Minibinder design against a RelE/ParE family toxin

The target is a type II toxin-antitoxin system RelE/ParE family toxin from Catalinimonas.

Target sequence: MKVEIKATPTFQKELKKLAKKYPSMKEDYRGLLSFLTKNPTPKEYSIGAGLYKIRLKISSLGKGKSGGDRVITAVETEVSEESVKIYLARIYEKSEKEDLTPKEYAVIKKMYLKGKD

Starting binder sequence: QEKEGNTLTISIYVPDDSDEEEWQKRLLRLIDILWDFIMNGDDFDESYREKTEQEFNKMVEEELKKQ

The two are predicted to dock like this:
């Protein structure tokens, strides 16, 4: 199976901001992408319509802290080609943003999934 | 509106044994290449960025061709 991980411009900016704030972000990022490559469509994180909201622990926060990051992915599966495209759409601190709005989710679907066409 | 041209992509073929040591090393190398590009991308002019994106794409393609 071929897996493509696509870092969108918004994800790039958000990751860079978090990396300046949290020394562990490179290691957390490695764990995230390794997990997604092996688990492109993790059922426990599904929010429907090809979207996933993944809880990413920030190792620098230490044990017992409940904040952490949220990662939003949009996943397109091409069964005939045995391939999966994972768009890394957002990464943000839960303490700064509880969730995306319905409009924000709609934009992600339009830009990276069928709505793009 | 962002175009897909600013999106950075790594690609890898996932083997039947995804715990295989050499495959995992190759995966981590791709992940680190992507990280380095993200962290350094805003520090360069347009001409340099285009060249480095071509170099990035080359490195990804080479990883895809390995057994």
């Amino acid at each position: 199976m071929k897996v493509e991980i696509k870092a969108t411009p918004t994800f790039q900016k958000e990751l860079k901001k978090l990396a300046k704030k949290y020394p562990s972000m490179k290691e957390d990022y490695r764990g995230l992408l390794s997990f997604l490559t092996k688990n492109p469509t993790p059922k426990e994180y599904s929010i429907g319509a090809g979207l996933y909201k993944i809880r990413l622990k920030i190792s620098s926060l230490g044990k017992g802290k409940s904040g952490g990051d949220r990662v939003i992915t949009a996943v397109e599966t091409e069964v005939s080609e045995e391939s999966v495209k994972i768009y890394l759409a957002r990464i943000y601190e839960k303490s700064e943003k509880e969730d995306l709005t319905p409009k924000e989710y709609a934009v992600i679907k339009k830009m990276y999934l069928k709505g793009k066409d | 509106q962002e175009k897909e041209g600013n999106t950075l992509t790594i690609s890898i073929y996932v083997p039947d044994d995804s715990d295989e040591e050499e495959w995992q090393k190759r995966l981590l190398r791709l992940i680190d290449i992507l990280w380095d590009f993200i962290m350094n991308g805003d520090d360069f002019d347009e001409s340099y960025r285009e060249k480095t994106e071509q170099e990035f794409n080359k490195m990804v393609e080479e990883e895809l061709k390995k057994q």

All structures here are computer models, and every binding outcome is a prediction drawn from them rather than a measurement.

Round 1. The binder replacements Tyr13Val + Val14Trp + Met39Trp are predicted to impair binding. Val13 and Trp14, on the binder's strand, give up packing against target Met1 and Val3, respectively. On the first helix, Met39 lies against target Leu15, Lys16 and Ala19, whereas Trp39 trades Leu15 for Lys20. Thinner hydrophobic packing may be the cost.

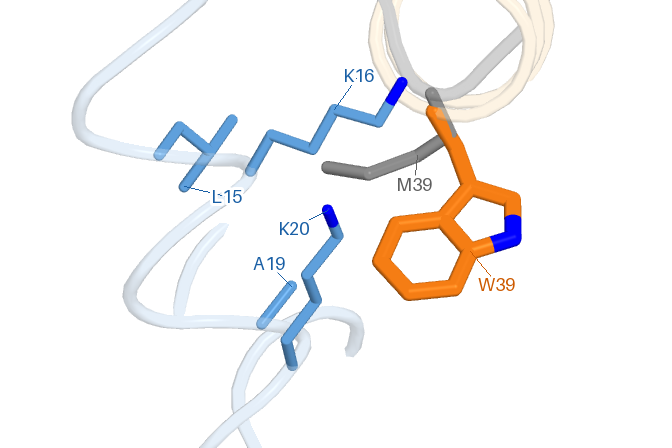
Met39Trp beside target Leu15, Lys16, Ala19 and Lys20, with the old side chain gray, the new one orange and target residues blue. Throughout, dashed lines are the polar contacts of just the one model drawn; a bond that most other predictions lack is treated as absent in the text.

Round 2. With Glu4Asp + Asn6Gly + Leu34Gln + Asp43Pro, the design ranks better and becomes the running best. Helix position 34 exchanges packing on target Ala7 for a hydrogen bond to target Tyr29. Loop residue Pro43 settles against target Pro9 and Gln12, and binder Phe44 gains target Pro9, Thr10 and Lys13. Asp4 makes only glancing contacts, and Gly6 keeps a backbone hydrogen bond to target Gln12. The newly engaged loop plausibly helps, though no replacement is isolated.

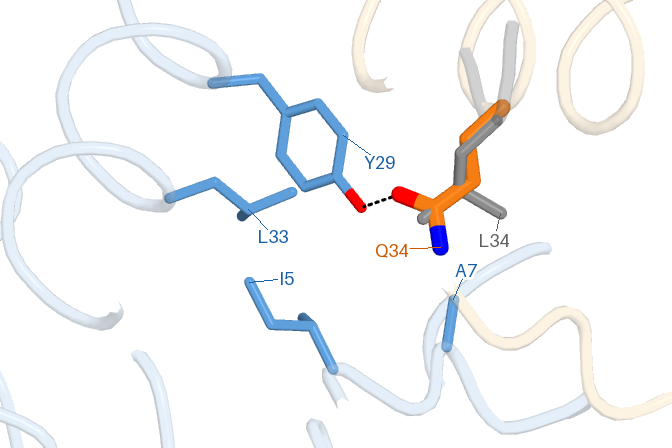
Leu34Gln with target Ile5, Ala7, Tyr29 and Leu33.

Round 3. Leu8Met + Leu27Ile + Met39Phe + Gly41Asn underperforms in silico. Met8 loses packing on target Gln12, Ile27 on target Ser34, and Phe39 on target Leu15, while Asn41 preserves the backbone bond to target Lys16. Even swaps among hydrophobic residues change shape, which may loosen the fit.

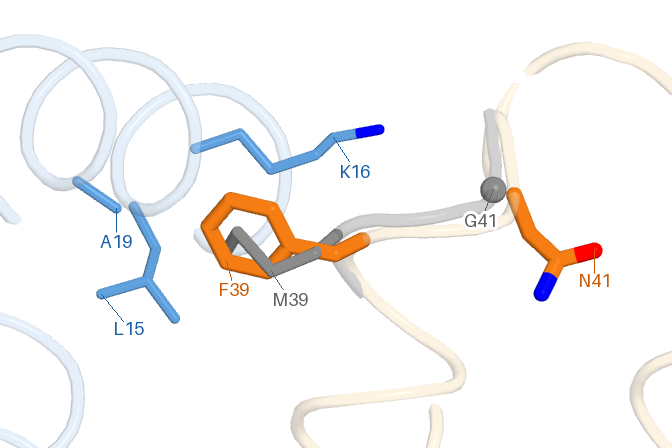
Met39Phe and Gly41Asn near target Leu15, Lys16 and Ala19.

Round 4. Trp23Phe + Trp35Phe leaves predicted binding about the same, so the running best stands. Like tryptophan, Phe35 reaches target Leu15, Ala19, Met25, Lys26 and Tyr29, suggesting that a smaller aromatic ring can serve this largely hydrophobic patch. Position 23, on the same helix, loses only a marginal contact with target Thr37.

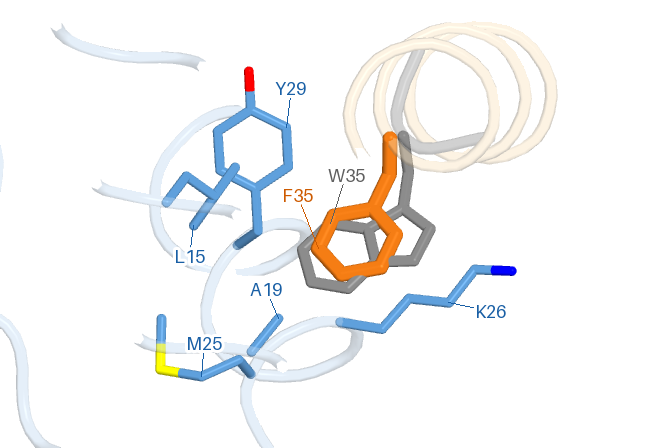
Trp35Phe among target Leu15, Ala19, Met25, Lys26 and Tyr29.

Round 5. For Lys3Pro + Glu22Lys + Trp23Phe the predicted effect is positive, and all three are carried forward. Pro3 brings the N-terminal loop against target Pro9, while binder Glu2 gains packing there and hydrogen bonds to target Thr10. Phe23 rests on target Lys38, and Lys22 makes no lasting contact. Proline may stiffen the loop in a shape that presents Glu2 to the target.

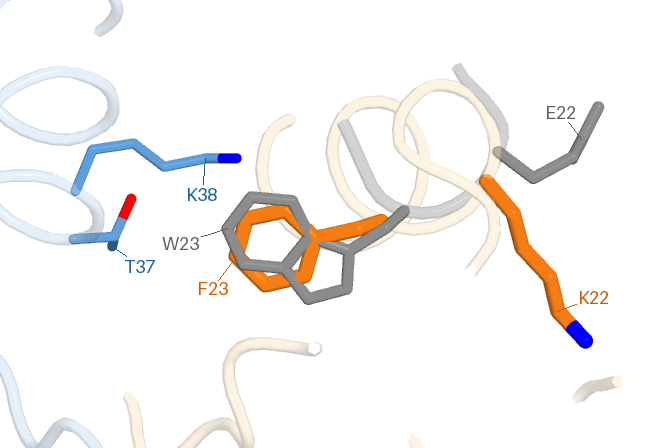
Trp23Phe and Glu22Lys, shown with target Thr37 and Lys38.

Round 6. Leu8Ala + Leu28Arg + Asp36Glu + Pro43Glu ranks far worse. Ala8 keeps its strand pairing but no longer reaches target Gln12. Arg28 puts a positive charge beside target Arg30, where leucine packed without repulsion. Glu43 leaves target Pro9 and Gln12, Glu36 drops a faint contact with target Lys26, and binder Glu2 loses its bonds to target Thr10. These penalties probably add up.

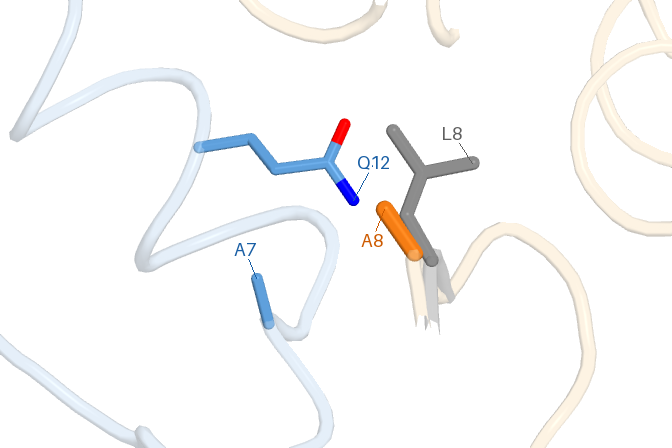
Leu8Ala next to target Ala7 and Gln12.

Round 7. Arg26Lys + Glu53Val is predicted to improve binding and joins the running best. Neither position, on the binder's first and second helices respectively, holds a steady target contact before or after. A salt bridge from binder Asp32 to target Lys26 even disappears, so the contacts do not explain the gain.

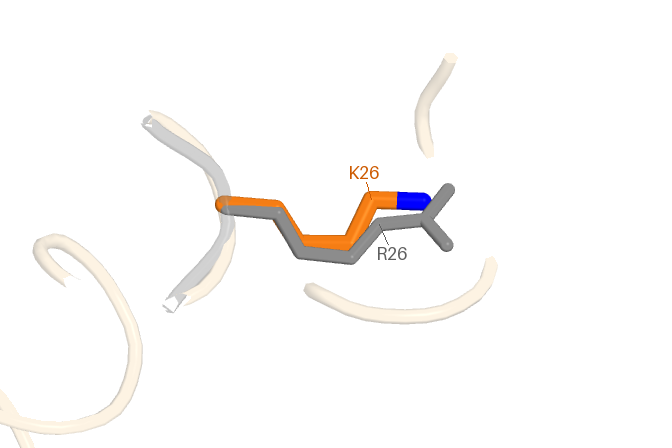
Arg26Lys on the binder, with no target residue near enough to draw.

Round 8. Trp35Phe + Gly41Pro makes the design far less likely to bind, by the model. Phe35 retains all of tryptophan's packing partners, but Pro41 loses the loop's backbone bond to target Lys16. Binder Met39 loses its bond there too, and both it and Ile38 leave target Leu15. Since Phe35 is tolerated in round 4, proline's constrained backbone is the likelier cause.

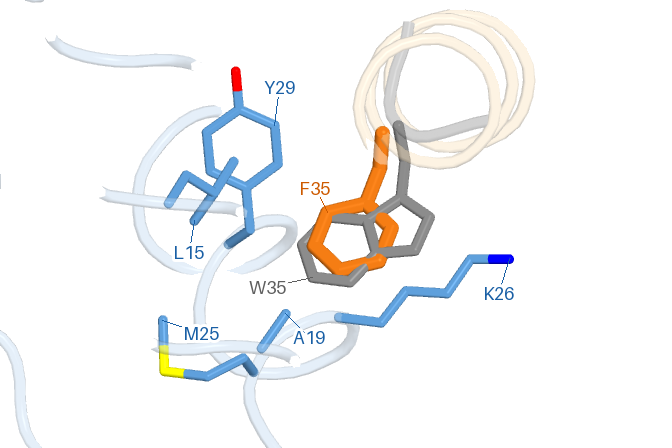
Trp35Phe against target Leu15, Ala19, Met25, Lys26 and Tyr29.

Round 9. The predicted effect of Glu2Asp + Met39Asp is negative. Glu2 packs against target Pro9 and Met111 and hydrogen bonds to target Thr10 and Tyr112; aspartate, one carbon shorter, keeps none of this. Asp39 holds the backbone bond to target Lys16 but sheds methionine's packing, as might be expected of a short, charged group facing nonpolar surface.

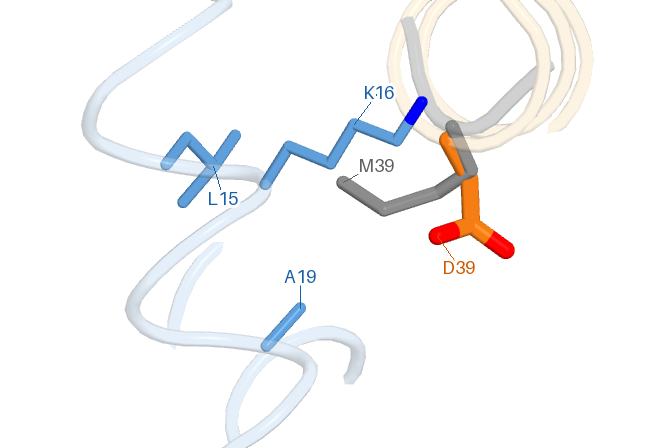
Met39Asp alongside target Leu15, Lys16 and Ala19.

Round 10. Ile10Tyr + Leu27Ala ranks about level with the running best and is not kept. Tyr10 maintains the strand pairing and adds packing on target Ile5 and Leu33, while Ala27 gives up leucine's contacts with target Ser34 and Thr37. Gain and loss may cancel.

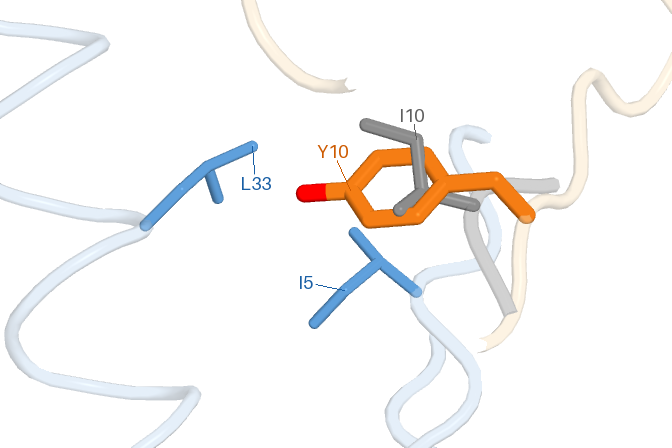
Ile10Tyr with target Ile5 and Leu33.

Round 11. Gly5Tyr + Tyr13Pro + Asn40Gly is predicted to impair binding. Position 5 still only brushes target Pro9, and position 40 remains without a steady contact. Tyr13 packs along target Lys2, which Pro13 merely grazes. Proline also suits strands poorly, so it is a reasonable suspect.

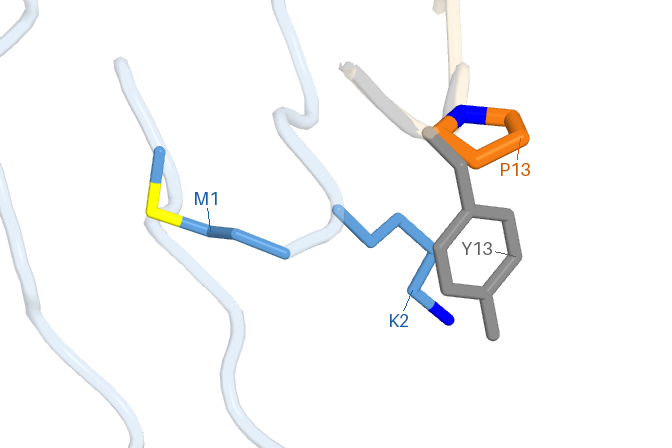
Tyr13Pro near target Met1 and Lys2.

Round 12. Glu2Phe + Val14Met + Pro43Arg underperforms by a wide margin in silico. Phe2 touches target Thr10 but cannot supply glutamate's hydrogen bonds. Arg43 leaves target Pro9 and Gln12, and binder Phe44 loses target Pro9 and Thr10. Met14 adds packing on target Thr37, apparently too little to offset the weakening of two loops.

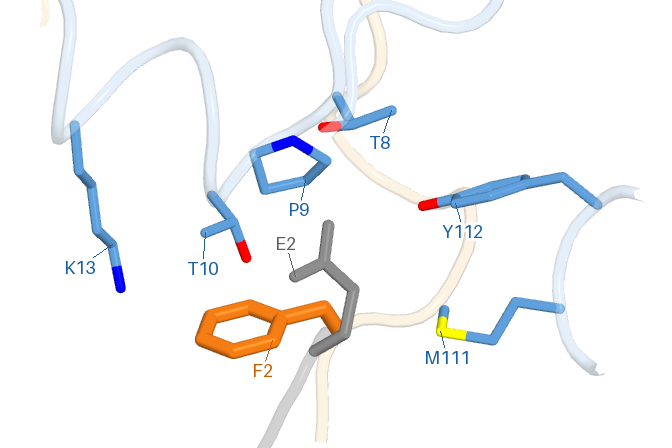
Glu2Phe with target Thr8, Pro9, Thr10, Lys13, Met111 and Tyr112.

Round 13. With Glu2Asp + Phe44Met, the design ranks worse. Asp2 again makes no steady contact, which suggests that reach matters as well as charge. Met44 keeps target Lys13 but not Pro9 or Thr10, where a flat ring seems to fit better.

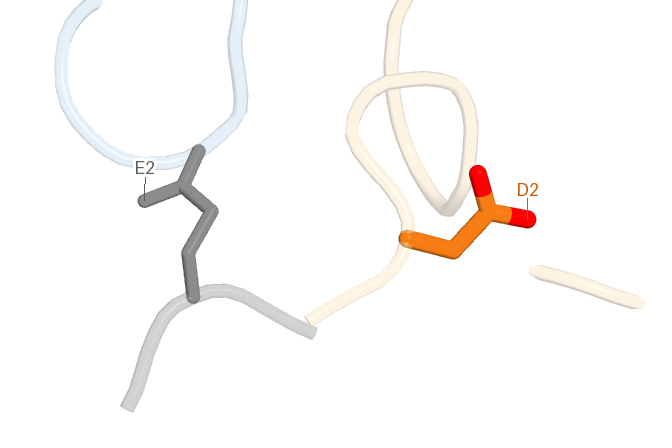
Glu2Asp with the old binder laid onto the new pose and no target residue close enough to draw.

Round 14. Gly6Tyr + Leu8Ala + Pro43Ile is less likely to bind, by the model. Tyr6 preserves the backbone bond to target Gln12, but Ala8 loses its packing on that residue. Ile43 makes no steady contact, and binder Phe44 again slips off target Pro9 and Thr10. Hydrophobicity alone appears not to substitute for proline's shape at position 43.

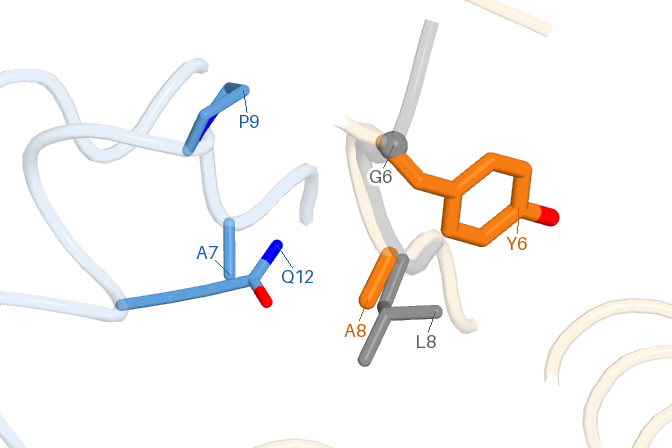
Leu8Ala and Gly6Tyr beside target Ala7, Pro9 and Gln12.

Round 15. For Trp35Phe + Gly41Ile + Phe44Ser, the predicted effect is negative. Phe35 keeps its packing partners and Ile41 the backbone bond to target Lys16, although binder Ile38 leaves target Leu15. Ser44 only skims target Lys13, so losing the ring that also covered target Pro9 and Thr10 may be the main cost.

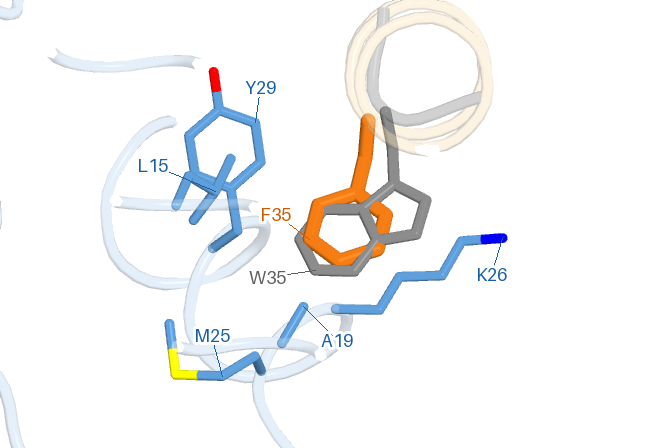
Trp35Phe shown with target Leu15, Ala19, Met25, Lys26 and Tyr29.

Round 16. Gly5Lys + Tyr13Pro + Gln34Asn + Gly41Ile ranks worse. Asn34 still hydrogen bonds to target Tyr29, Ile41 still bonds to target Lys16, and Lys5 stays marginal. Pro13 again loses its packing on target Lys2, while binder Thr7 and Thr9 lose packing on target Lys6 and Glu4, respectively. A disturbed strand is a plausible explanation.

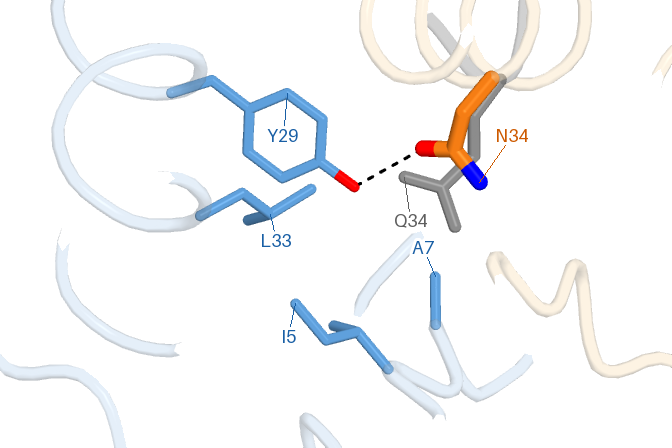
Gln34Asn among target Ile5, Ala7, Tyr29 and Leu33.

The overall best is the round 7 design, which carries the replacements from rounds 2, 5 and 7. It ranks far better than the start, and the model is confident in its predicted interface.

Final binder sequence: QEPDGGTLTISIYVPDDSDEEKFQKKLLRLIDIQWDFIMNGDPFDESYREKTVQEFNKMVEEELKKQ

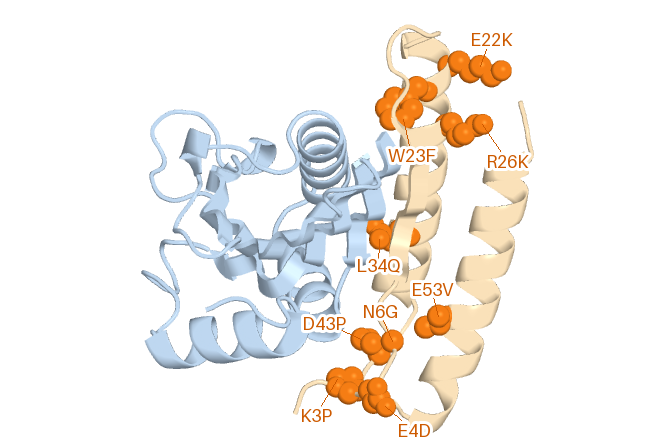
The final complex, with the target pale blue, the binder pale orange and side chains that differ from the start as orange spheres.

The predictions favor a binder that pairs a strand with the target's N-terminal strand and lays a helix against the neighboring helices. Binder positions 8, 10, 12 and 14 supply the backbone pairing, with Leu8, Tyr13 and Val14 adding packing. The helix presents an aromatic ring at 35 and aliphatic side chains at 27, 28, 31, 38 and 39, where methionine is preferred. Gln34 hydrogen bonds to target Tyr29, and the acidic Glu20 and Asp32 meet target Lys38 and Arg30. Around target Pro9 and Thr10, the model favors the long, polar Glu2, rigid prolines at 3 and 43, and the ring of Phe44.

The predictions argue against proline at binder positions 13 or 41, a positive charge at 28, alanine at 8, aspartate or phenylalanine at 2, and exchanging Met39, Pro43 or Phe44 for the residues tried. Because every round combines replacements, each of these preferences is an inference.